# Side-chain swaps in a minibinder against a DinB-like protein

The starting design is a helical minibinder of 63 residues, set against a DinB-like domain-containing protein from an unclassified Paenibacillus. All structures here are models, and the effects on binding are computed estimates that no experiment has checked.

Target sequence: MKQLIFEYEKGYDLIMQAIENVSDEELNYKPTPEQWSIKQIIIHLGDSETVVINRMKRIIAEERPLLATMQQDLWTEKLDYSNLDHVPYLQLFKLLRSTMAEVLRGLSDDIFAKIGIHDELGEMTLSDVIQRYTAHVSGHVDQINGVRAAYRSEQFHGSRR

Starting binder: SLEELIRRTRALIFDSPEAARELVRANAARLSPDEAREIVRRLNGRMSDEDMEEIERFLRRHQ

Folding the sequences together gives this model.
Amino acid sequence: MKQLIFEYEKGYDLIMQAIENVSDEELNYKPTPEQWSIKQIIIHLGDSETVVINRMKRIIAEERPLLATMQQDLWTEKLDYSNLDHVPYLQLFKLLRSTMAEVLRGLSDDIFAKIGIHDELGEMTLSDVIQRYTAHVSGHVDQINGVRAAYRSEQFHGSRR
Amino acid sequence: SLEELIRRTRALIFDSPEAARELVRANAARLSPDEAREIVRRLNGRMSDEDMEEIERFLRRHQ
Repeated sequence: MKQLIFEYEKGYDLIMQAIENVSDEELNYKPTPEQWSIKQIIIHLGDSETVVINRMKRIIAEERPLLATMQQDLWTEKLDYSNLDHVPYLQLFKLLRSTMAEVLRGLSDDIFAKIGIHDELGEMTLSDVIQRYTAHVSGHVDQINGVRAAYRSEQFHGSRR
Repeated sequence: SLEELIRRTRALIFDSPEAARELVRANAARLSPDEAREIVRRLNGRMSDEDMEEIERFLRRHQ
């Protein structure tokens, strides 16, 4: 469990490395109308972490809690992520993960086998949740890297001709 | 409908890219070539390149 929690807590550093030296223009760039900008990805990471820690805490404290699907596209649109400041969401993500990691380090190993019931995916253990949402950050880091590559390509005149 | 499939697929990406990929695979036989191209377009940049390649492979099998 210690390695699992360590990997979970690394997420903030991975995000900060991926956005190093990002400009305001690049932050707001959308490669296509269907893809998120880096700003939207960052705000989603902060907001989705509120869902993740709620799920973890409920699995620890309750018996077989219901874990609802997060409608991430509706959140991005209806909460107007494009017009928010991303910086507080980086701080939110960092604090949510560090405080959650502290709780997780205090648990006996048997607690990691406790389950919640995801409304689309069925049973998920606490260890499954930690693992999935550690991987979630790695996926968004790759997404950020893709957006940055697309931005650089657009700035290089050959790709737009 | 195609819009419902896209919406469900995108919502599942948060919790399980694998489940999102499986949802597309389960519906591949029901999609026209135009619909298959539209799903690929709408998911591009939302899933890994590896997942997108696998989805494209599934969809081509029904051409």

On the binder's first helix, F14 lies against target S48, V52, M70, Y133 and H136, while D15 forms a salt bridge with target R55 and hydrogen bonds with target H118 and Y133. In a later binder loop, R46 rests on target W36 and pairs with target D73.

Each variant is made from the template, the best design so far. Residues belong to the binder unless marked as the target's.

## 1. L12A/D15M/R46L

L12A/D15M/R46L is predicted to be damaging, so the starting design remains the template. The variant cannot be placed reliably, leaving its contacts unknown. The swaps remove the charges that pair with target R55 and D73 and shorten the side chain touching target E120; any of these could matter.

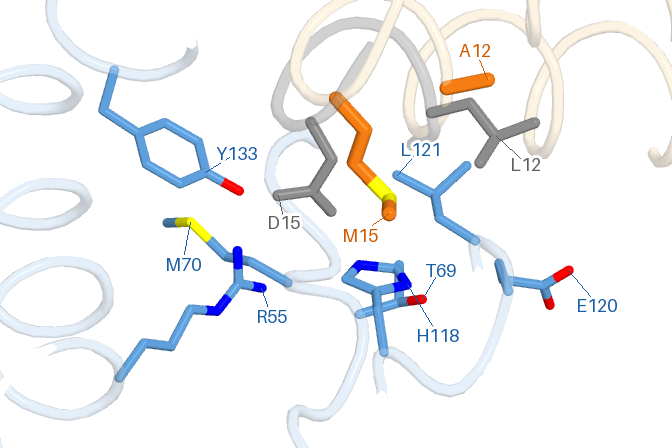
D15M and L12A, laid onto the earlier design's pose near target R55, H118 and E120, with old side chains gray, new ones orange and target residues blue. Only one of the repeated predictions is pictured each time, with dashes for its possible hydrogen bonds; only those that persist from model to model count as bonds in the text.

## 2. R46F

R46F is expected to help greatly, and it enters the template. The loop gives up its salt bridge to target D73, while the new ring lies against target Q35 and W36. R10 also gains a hydrogen bond to the backbone of target E34. This surface may suit a compact ring better than a long, flexible cation.

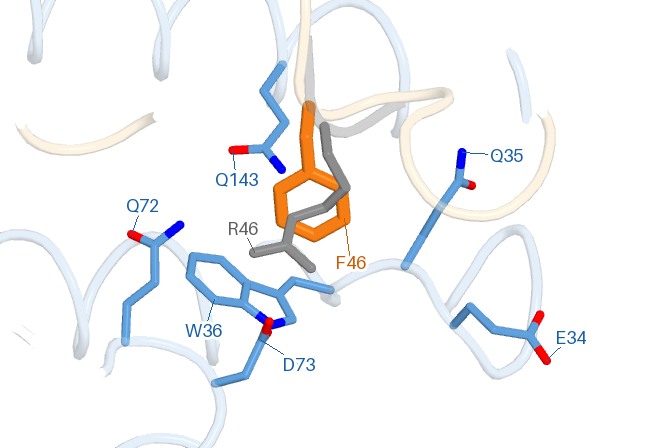
R46F beside target Q35, W36 and D73.

## 3. F46H

F46H is predicted to be advantageous and is carried forward. Histidine keeps the packing against target Q35 and W36 and adds hydrogen bonds to target Q143 and the backbone of target E34. Its ring nitrogens plausibly satisfy polar partners that phenylalanine cannot.

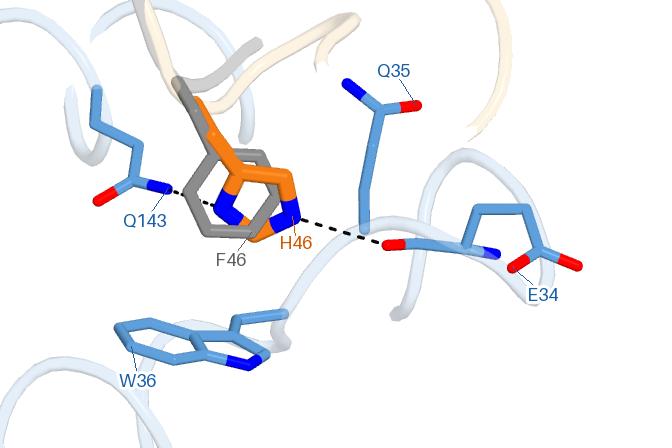
F46H among target E34, Q35, W36 and Q143.

## 4. D15E/R37E/N44L

Together, D15E/R37E/N44L are expected to help, and all three join the template. Glutamate, one methylene longer than aspartate, keeps the links to target R55, H118 and Y133 and also reaches target T69 and the backbone of target M70. I13 and F14 gain backbone hydrogen bonds to target R132, although H46 loses its bond to target Q143.

Position 37 has no lasting target contact, and position 44 only grazes target Q35 before and after. D15E is thus the likeliest contributor, but this variant does not isolate it.

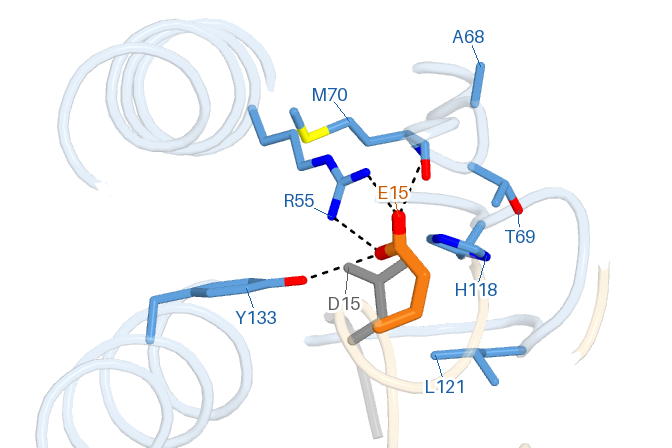
D15E with target R55, T69, M70, H118 and Y133.

## 5. A11I/L12F/A19L

A11I/L12F/A19L is predicted to be severely damaging and is dropped. In the template, A11 touches target Q71, L12 touches target E120, and A19 brushes target L121. All three side chains grow, so crowding is possible, but there is no dependable model of the complex to show it.

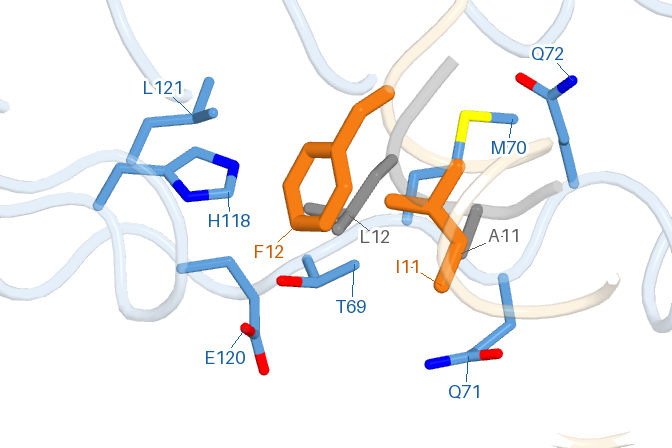
A11I and L12F near target Q71, E120 and L121.

## 6. F14D

F14D is expected to hurt badly, so F14 stays. The phenyl ring sits among target H44, S48, M70, Y133 and H136. Aspartate hydrogen-bonds to target H44, H136 and H140 but packs only against H136. The new bonds probably cannot repay the lost packing and the cost of taking a charge out of water.

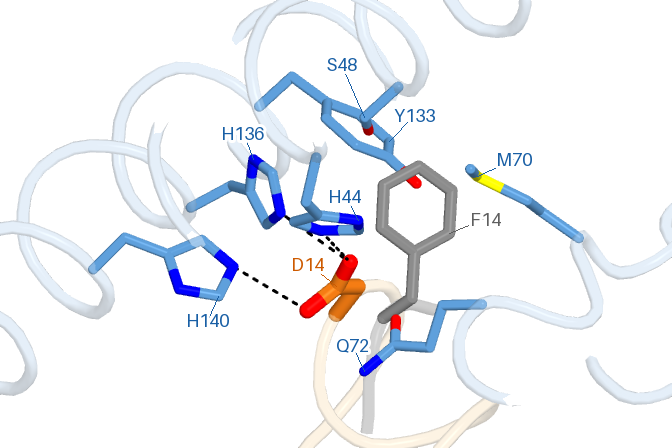
F14D among target H44, M70, Y133, H136 and H140.

## 7. S16L/L23V/H46F

The combination S16L/L23V/H46F is predicted to be damaging and is not kept. Where serine touches only target L121, L16 also reaches target H118, M124 and R132. V23 scarcely meets target E120, and F46 forfeits the hydrogen bond to the backbone of target E34. Broader contact at one position does not ensure a better design.

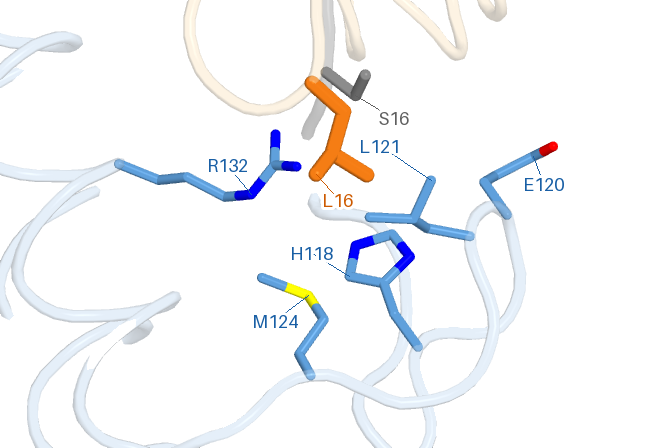
S16L beside target H118, L121, M124 and R132.

## 8. R10D/E15D/H46R

R10D/E15D/H46R is expected to hurt greatly, and the template stands. D10 puts a negative charge beside target D73, where arginine offers a salt bridge. D15 no longer reaches target T69 or M70, while R46 gains a salt bridge to target D73. Repulsion and shortened reach are both plausible causes.

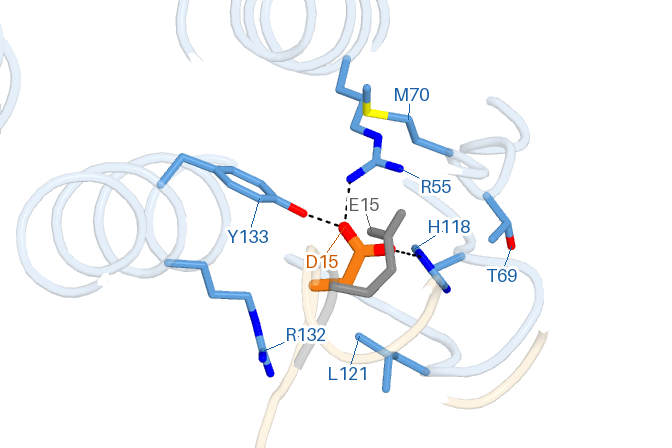
E15D with target R55, T69, M70 and Y133.

## 9. A26E

A26E is predicted to be tolerated, with no clear gain, so the template keeps alanine. Neither side chain at this second-helix position makes steady contact with the target, which fits the neutral result.

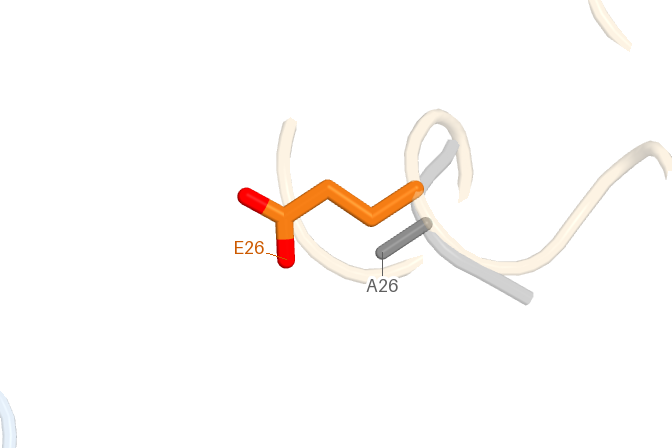
A26E, with no target residue near enough to be drawn.

## 10. S16L

On its own, S16L is predicted to be strongly damaging and is discarded. Serine sits in the short loop after the first helix, against target L121; the leucine variant has no trustworthy placement. The turn may prefer a small polar residue, although leucine does find room in variant 7, and the contacts do not explain the heavier penalty here.

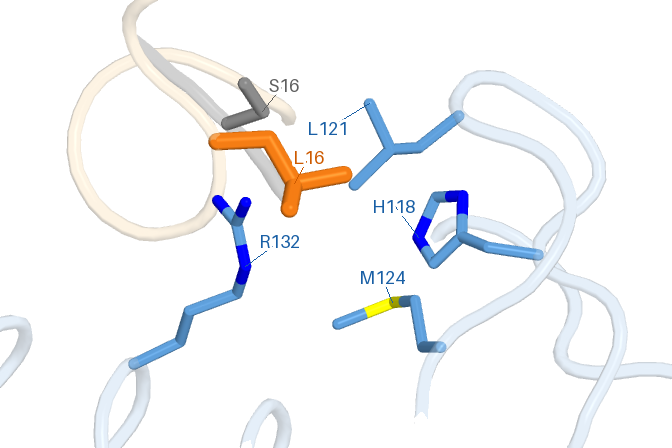
S16L near target H118, L121, M124 and R132.

## 11. H46R

H46R is expected to hurt, so histidine remains. Arginine keeps the contacts with target W36 and the backbone of target E34 and adds a salt bridge to target D73. Elsewhere, packing is lost between A11 and target Q71 and between R41 and target E34. As variant 2 suggests, this charge pair seems less valuable than a compact ring.

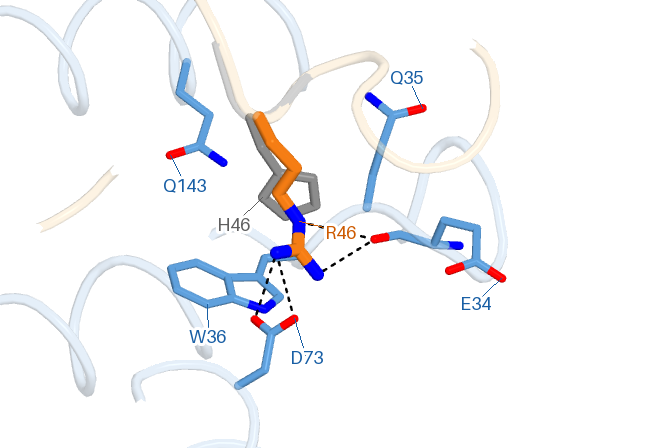
H46R beside target E34, W36 and D73.

## 12. R7L/A11D/E15T

R7L/A11D/E15T is predicted to be highly damaging and is set aside. No reliable complex emerges, so only the old contacts offer clues. Leucine cannot reproduce the side-chain hydrogen bonding of R7, whose partner is target Q71. Aspartate brings charge to where A11 meets that same residue, and threonine cannot form a salt bridge with target R55.

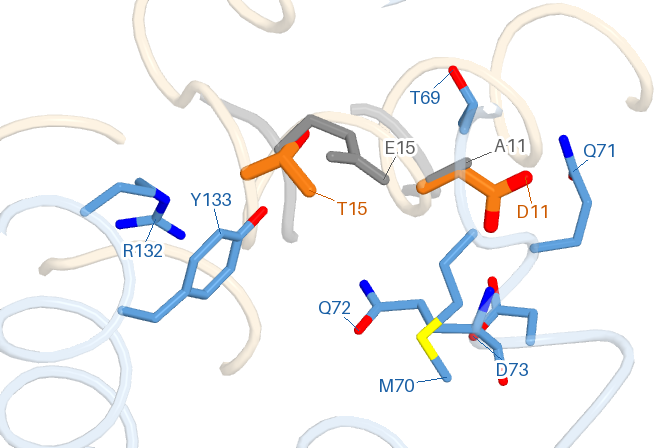
E15T and A11D, laid onto the earlier design's pose near target T69, Q71 and Y133.

## 13. H46Y

H46Y is expected to hurt severely, leaving the template unchanged. Tyrosine retains histidine's contacts, and adds packing against target Q35 and a hydrogen bond to target W36. On the first helix, however, A11, I13 and F14 lose contacts with target Q71, R132 and H44, respectively. The longer side chain may shift the binder, but the local contacts do not explain the penalty.

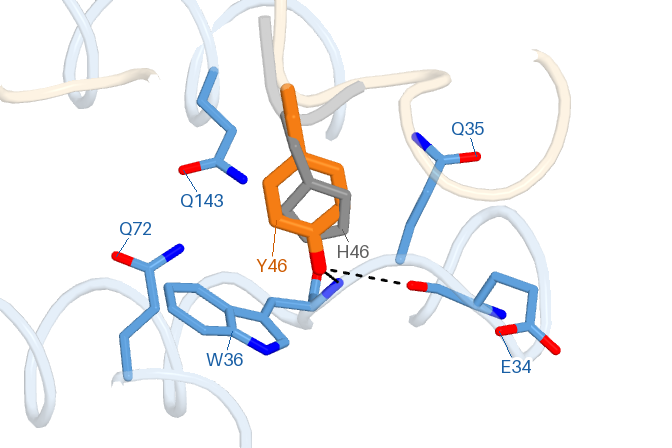
H46Y among target E34, Q35 and W36.

## 14. R42K

R42K is predicted to be tolerated but offers no advantage, so it is not adopted. Both residues lie against target E34 from the third helix, and either long, positive side chain appears to serve.

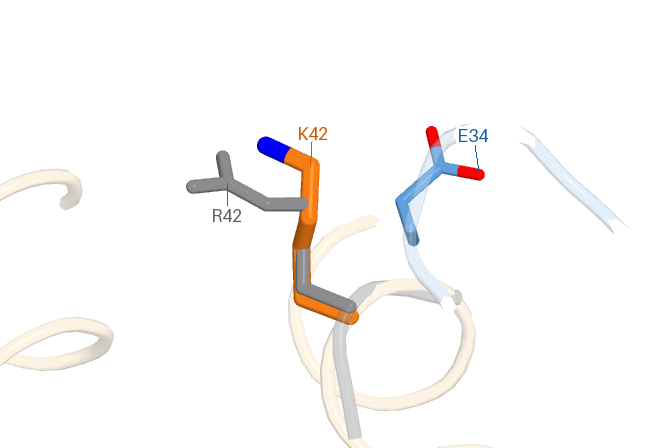
R42K next to target E34.

## 15. L44K/H46F/I55V

As a group, L44K/H46F/I55V is expected to be neutral, and the template is retained. K44 gains a backbone hydrogen bond to target Q35, F46 loses the bond to target E34, and position 55 stays off the interface. The gain may offset the loss. The first-helix contacts lost in variant 13 disappear here too, so those losses alone cannot account for the tyrosine result.

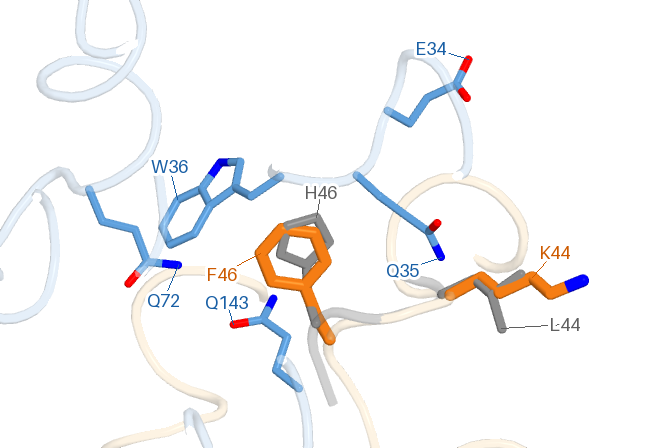
H46F and L44K near target E34, Q35 and W36.

## 16. A11L/F14Y/H46R

A11L/F14Y/H46R is predicted to be very damaging and is not carried forward. L11 extends to target T69, and R46 again pairs with target D73. Y14 keeps target H136 but leaves target H44, S48, M70 and Y133 for W36, Q72 and H140. Its hydroxyl may fit poorly in the phenylalanine site, though the blame cannot be apportioned, and H46R is unfavorable by itself.

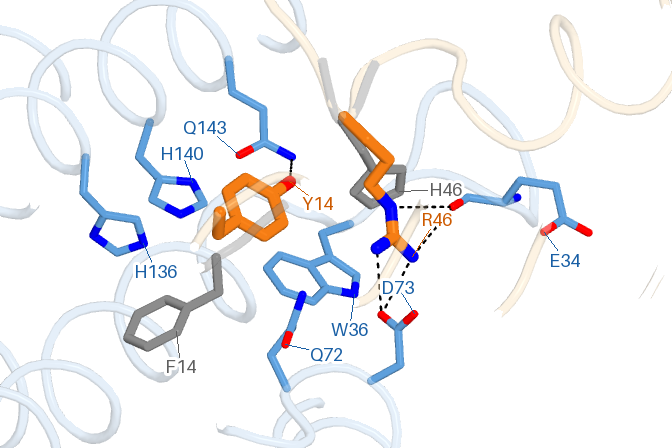
F14Y and H46R with target W36, D73, H136 and H140.

## 17. E15M

E15M is expected to hurt greatly, so glutamate is kept. Methionine lies against target L121, M124, R132 and Y133 and preserves the backbone hydrogen bond to R132. It loses the salt bridge to target R55 and the hydrogen bonds to target M70, H118 and Y133. Nonpolar packing appears a poor substitute for this polar network.

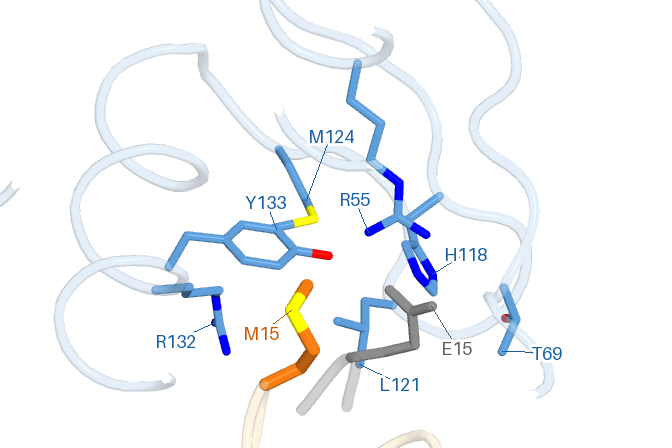
E15M among target R55, H118, M124 and Y133.

## 18. I13V

I13V is predicted to be tolerated, without enough difference to replace the template. Both residues bond to target R132 through their backbone, which probably explains why removing a side-chain carbon matters little.

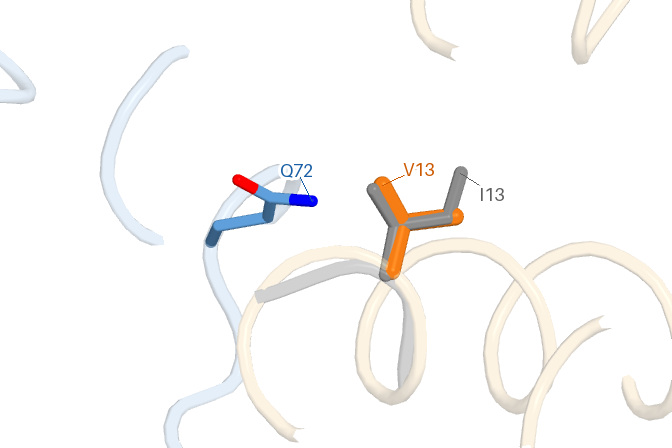
I13V near target Q72.

## What the target wants from a binder

The best design is variant 4, which differs from the start by D15E/R37E/N44L/R46H. It is predicted to be far better than the starting design, with moderate confidence in its modeled interface.

Final binder: SLEELIRRTRALIFESPEAARELVRANAARLSPDEAEEIVRRLLGHMSDEDMEEIERFLRRHQ

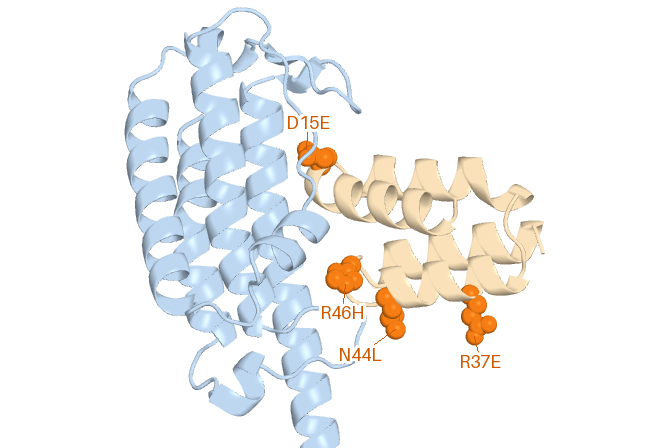
The whole final complex, with the target pale blue, the binder pale orange and side chains that differ from the start as orange spheres.

The predictions favor an interface carried by binder positions 14, 15 and 46. At 14 they favor phenylalanine, packed among target H44, M70, Y133 and H136. At 15 they favor a carboxylate, probably glutamate, linking target R55, H118 and Y133. At 46 they favor a compact ring against target W36, with histidine ahead of phenylalanine in the direct comparison.

They disfavor aspartate at 14, methionine at 15, leucine in place of S16, and arginine or tyrosine at 46. Combined swaps also caution, less directly, against tyrosine at 14, an acid facing target D73, and extra bulk at 11, 12 and 19. Modest changes are tolerated at 13, 26 and 42. Overall, the models favor preserving the aromatic fit and the polar network beside it over simply adding contacts.